# Mutating a nanobody against Mini-ribonuclease 3

A helical glycine, with no side chain to cover it, lies among glutamates and arginines on the surface of Mini-ribonuclease 3 from Bacillota. The nanobody studied here is modelled against that patch.

Target sequence: MAEFREEILRYFPQEKADIRSYSPLPLAFLGDAVYSLIIRTAVVSRGNRQAAKLHNETKRLVSAKAQAMVGDAIQEILEPEEARIYKRGLNSNPYHHAKNQLLSDYLKATALETLCGYLYLQDQNERLLGLIREGMERAGLVD

Starting nanobody: QVQLQESGGGLVQPGGSLRLSCAASGTDSRLFYMGWYRQAPGKERELVASISSLGSTKYAESVEGRFTISRDNVKNTLYLQMNSLKPEDTAMYYCRDNIRLSWGQGTQVTVSS

The structures are predictions, and every effect on binding is a computed judgment of the interface, not a measurement. Numbering runs sequentially along each chain, without an antibody scheme.

The glycine is target G130. Target E126, R127, R133, E134 and E137 lie around it, and I77, L78 and E79 occupy a nearby loop. Each variant is made from, and compared with, the parent sequence, meaning the best design so far. All mutations are in the nanobody.

## R96H and L101R

Predicted binding is much weaker with R96H and L101R. In the parent, these CDR3 residues hold the target loop: R96 forms a salt bridge with E79, and L101 rests against I77 and E79. Mostly neutral histidine and charged arginine may suit neither role, but the variant cannot be placed reliably.

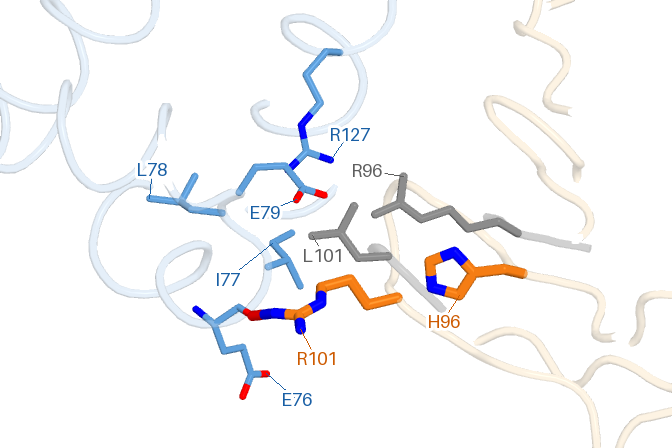
R96H and L101R near target I77, L78 and E79, with old side chains gray, new ones orange and target residues blue. Here and below, any dashes link polar atoms that lie close in one sampled model; some don't hold up in repeat predictions, and the text doesn't count them.

## R96E and I99T

The calculation strongly disfavors R96E with I99T. In CDR3, I99 covers target G130 and makes a backbone hydrogen bond with R127. No dependable pose emerges, though threonine would offer less nonpolar surface and glutamate could repel target E79.

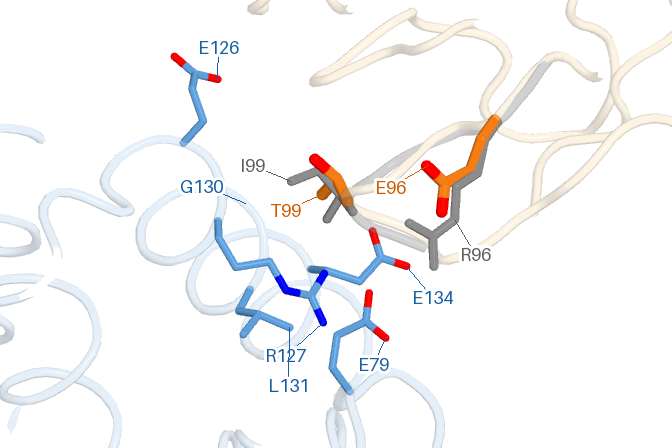
R96E and I99T overlaid on the parent pose, near target E79, R127 and G130.

## R30K

R30K scores far below the parent sequence. This CDR1 arginine pairs with target E137, despite the like charge of target R133 nearby. Lysine keeps the charge yet leaves the pose uncertain, suggesting that arginine's reach or its several hydrogen bond donors matter.

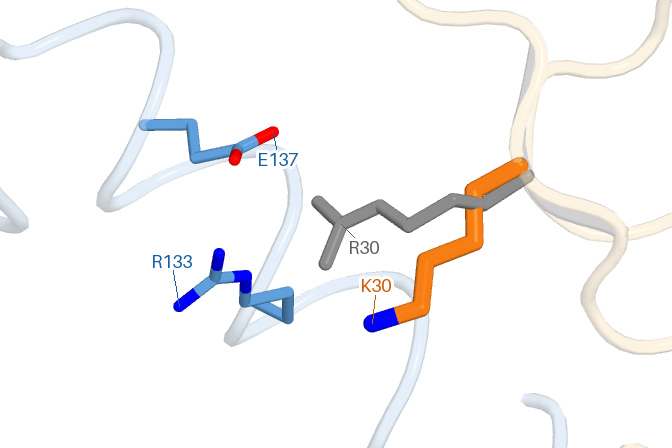
R30K overlaid on the parent pose, beside target R133 and E137.

## R100K

With R100K, the modelled interaction gets weaker. The CDR3 arginine both lies against target E134 and forms a salt bridge with it. Lysine's contacts are unresolved, but positive charge alone appears insufficient here.

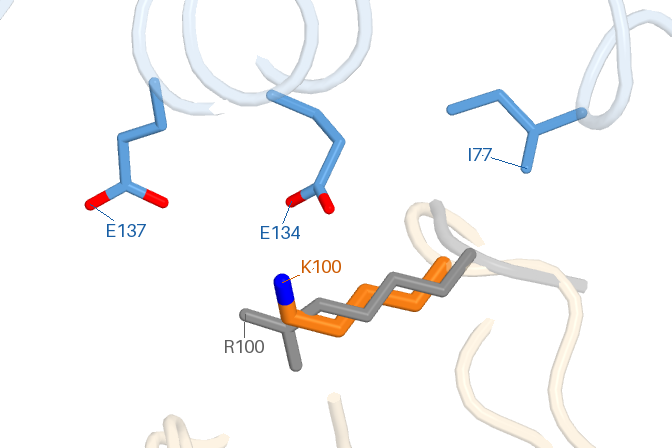
R100K overlaid on the parent pose, near target I77, E134 and E137.

## L54T and N98E

L54T with N98E weakens predicted binding. L54, in CDR2, has no consistent target contact, while N98, in CDR3, makes a backbone hydrogen bond with target R127. Added negative charge may suit this acidic site poorly, though the pose is unreliable and either mutation could be responsible.

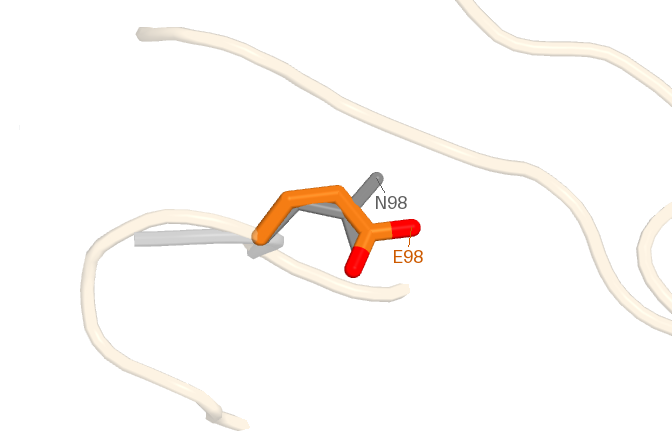
N98E overlaid on the parent pose, with no target residue close enough to draw.

## L101Y

L101Y is heavily disfavored by the calculation. Leucine fits against target I77 and E79, whereas the tyrosine variant finds no clear placement. Its larger, rigid ring may not fit beside the loop.

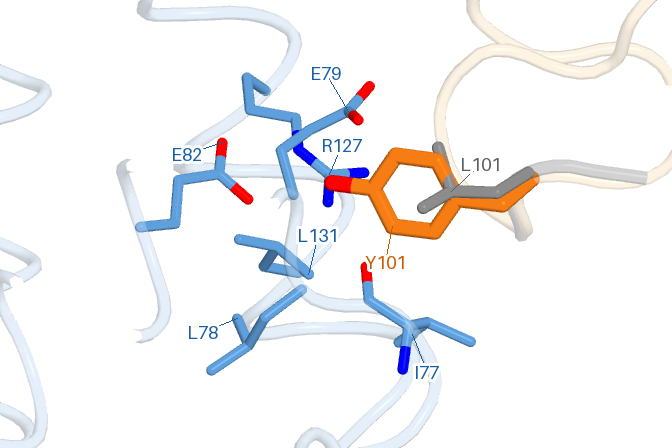
L101Y overlaid on the parent pose, near target I77, L78 and E79.

## I99P

The modelled interaction gets much weaker with I99P, and the pose becomes doubtful. Proline lacks an amide hydrogen and restricts the backbone, so it could disturb both the hydrogen bond to target R127 and the fit over G130.

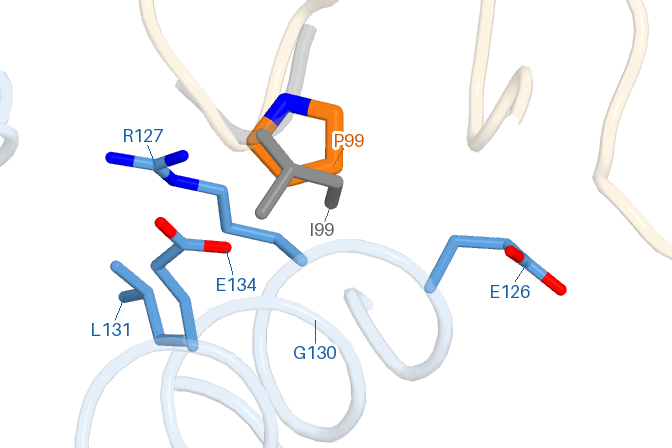
I99P overlaid on the parent pose, near target R127, G130 and L131.

## S52G

S52G scores above the parent sequence and is carried forward. The CDR2 serine lies against target E126, which glycine only grazes. Nanobody S53 loses a hydrogen bond to E126 but keeps its backbone one, while L54 gains a backbone hydrogen bond to E126 and settles against target N125 and E126. Glycine plausibly lets the loop rearrange.

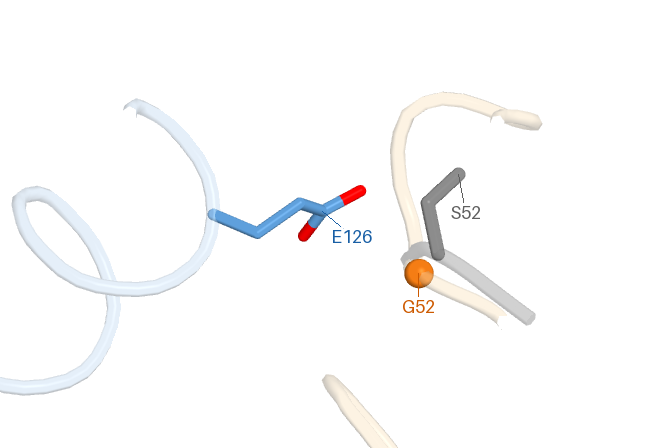
S52G beside target E126.

## R30E and S56N

Predicted binding is far weaker with R30E and S56N. The charge reversal would replace the salt bridge to target E137 with repulsion, while S56, in CDR2, only brushes target E126. R30E is the likelier cause, although no trustworthy pose confirms this.

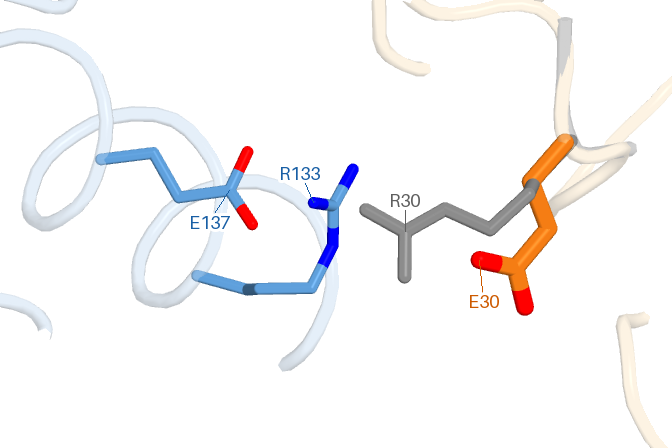
R30E overlaid on the parent pose, beside target R133 and E137.

## R30Q and I99Y

Together, R30Q and I99Y score far below the parent sequence. Glutamine cannot form the salt bridge to target E137, and tyrosine may be too bulky over G130. The variant's own contacts remain uncertain.

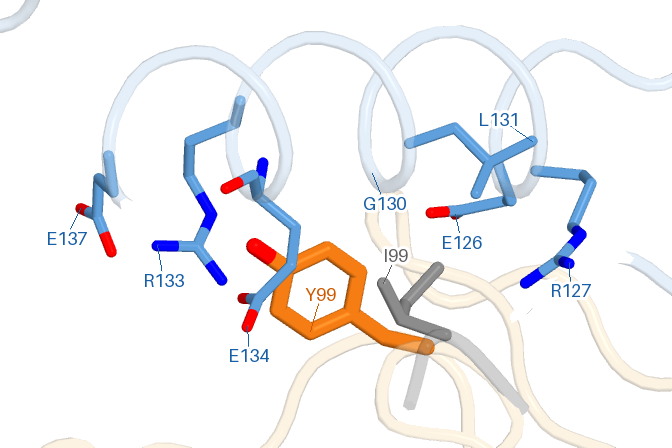
I99Y overlaid on the parent pose, near target R127, G130 and E134.

## F32N and G52S

The calculation strongly disfavors F32N with G52S. In CDR1, F32 leans on target R133, whereas asparagine finds no lasting partner. The restored serine meets target E126 again, but nanobody S53 and L54 lose their backbone hydrogen bonds to it, and L54 leaves target N125. Both loops may contribute to the loss.

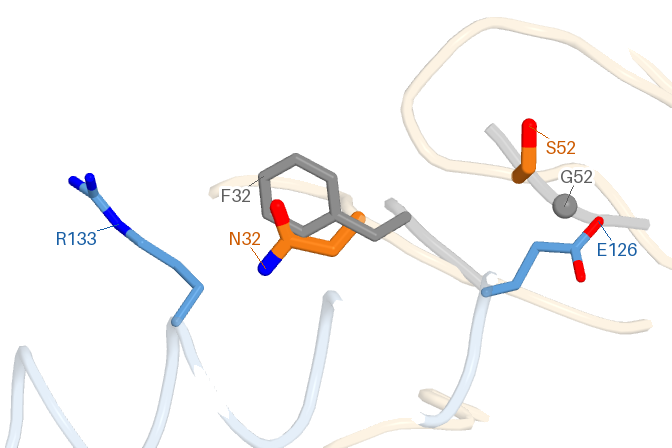
F32N and G52S with target E126 and R133.

## F32R and S53N

With F32R and S53N, the modelled interaction gets stronger, and both join the parent sequence. R32 forms salt bridges with target E134 and E137, although it sits near positive R133. N53 keeps the backbone hydrogen bond to target E126. Nanobody I99 gains contact with target E134, while L54 loses its hold on N125 and E126. The new salt bridges may outweigh these costs, but neither mutation is tested alone.

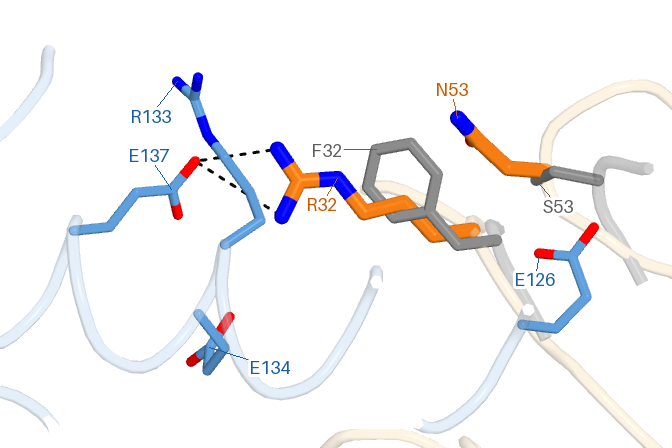
F32R and S53N with target E126, R133, E134 and E137.

## R32F and N98F

R32F with N98F makes predicted binding much weaker. The reversion gives up the salt bridges to target E134 and E137, and a ring at position 98 might shift the backbone that bonds to target R127. Without a settled pose, both explanations are tentative.

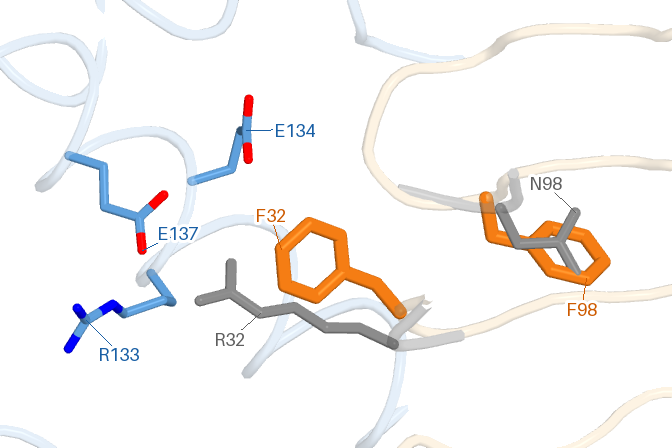
R32F and N98F overlaid on the parent pose, with target R133, E134 and E137.

## R96K and I99F

The variant carrying R96K and I99F scores far below the parent sequence and has no reliable placement. Lysine may reach target E79 less well than arginine, and phenylalanine may crowd the spot where isoleucine meets target G130 and E134.

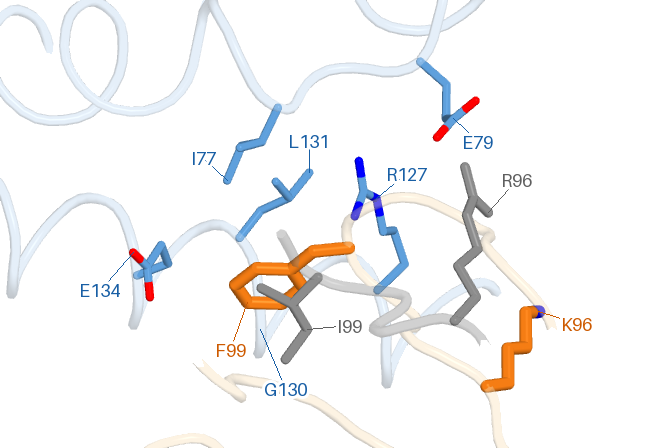
R96K and I99F near target E79, G130 and E134.

## G52H and L101H

G52H and L101H leave the modelled interaction far weaker. One puts a ring where glycine hardly meets target E126, and the other puts a polar group where leucine nestles against target I77, L78 and E79. Either could explain why the pose is no longer well defined.

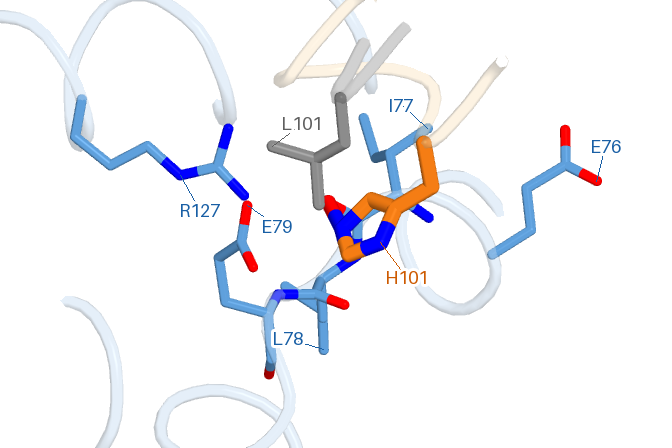
L101H near target I77, L78 and E79.

## R32K and I99R

R32K with I99R is strongly disfavored by the calculation. Lysine may span target E134 and E137 less well, while arginine brings a long, charged chain to the close fit over G130. The new contacts cannot be assigned with confidence.

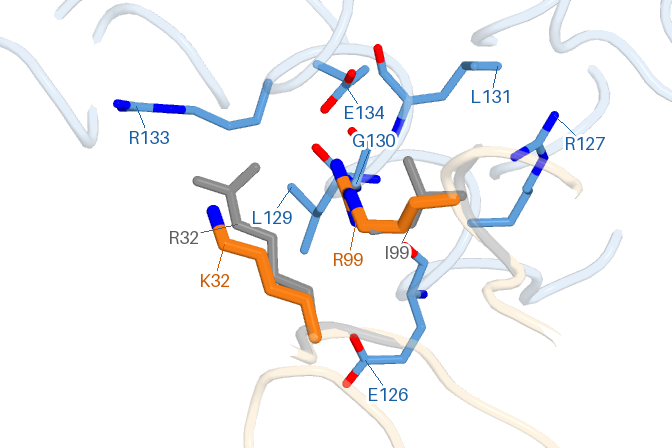
R32K and I99R overlaid on the parent pose, near target G130, R133 and E134.

## L54N and R100L

Predicted binding is stronger with L54N and R100L, and both are kept. N54 hydrogen bonds to target E126, which leucine only skims. L100 gives up the salt bridge to target E134 but stays against that residue. Nanobody R32 loses both its bridge to target E137 and its unfavorable closeness to R133. Position 100 apparently needs no charge in this setting, though the gain cannot be assigned to either mutation.

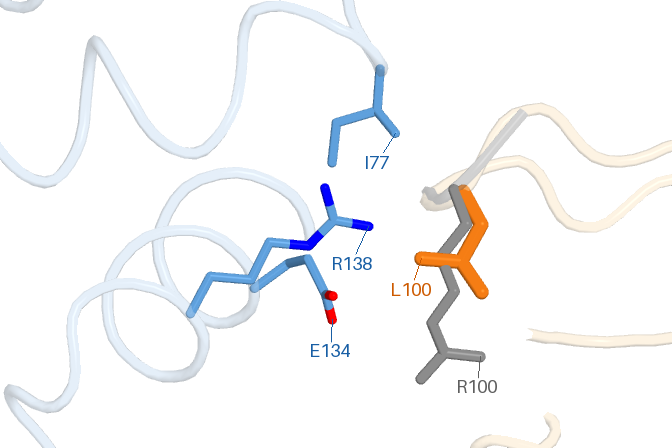
R100L near target I77, E134 and R138.

## L100W

L100W scores far below the parent sequence. Leucine rests against target E134, while tryptophan yields no convincing pose. Its double ring is probably too large for this position.

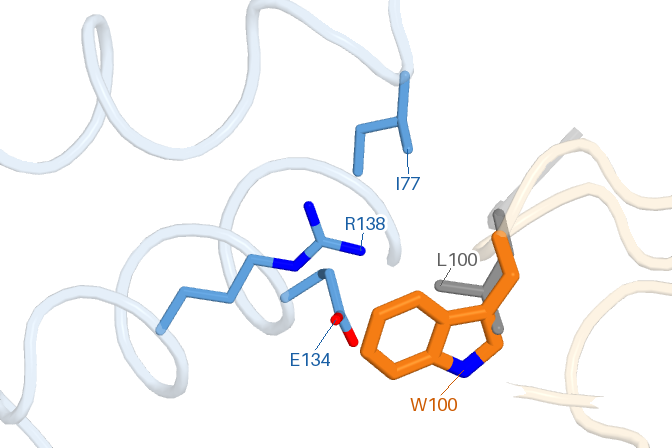
L100W overlaid on the parent pose, near target I77, E134 and R138.

## The design with F32R, S52G, S53N, L54N and R100L

The best design carries these five mutations. Its interface is confidently modelled, and its predicted binding is much stronger than that of the starting nanobody.

Final nanobody: QVQLQESGGGLVQPGGSLRLSCAASGTDSRLRYMGWYRQAPGKERELVASIGNNGSTKYAESVEGRFTISRDNVKNTLYLQMNSLKPEDTAMYYCRDNILLSWGQGTQVTVSS

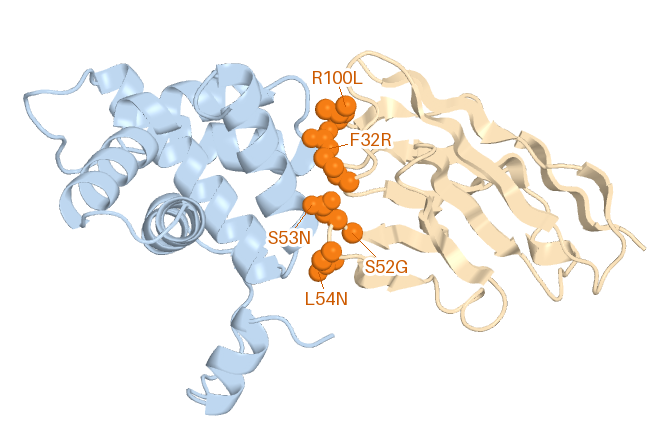
The final complex, with the target pale blue, the nanobody pale orange and side chains that differ from the start as orange spheres.

## What this target wants

The predictions favor arginines facing the target's glutamates: in the final model, nanobody R30 pairs with E134 and E137, R32 with E134, and R96 with E79. They also favor medium-sized aliphatic side chains in CDR3, with I99 over target G130, L100 against E134, and L101 on the loop from I77 to E79. Nanobody N98 and I99 hold target R127 through backbone hydrogen bonds. Around target E126, the preferred combination is a flexible G52 with hydrogen bonding from N53 and N54, alongside the unchanged Y33.

The calculation disfavors lysine at nanobody position 30, proline at 99, tryptophan at 100 and tyrosine at 101, each tested alone. Paired mutations also suggest avoiding replacements for R32, R96 and N98, and aromatic or polar side chains at 99, although their individual costs are unresolved.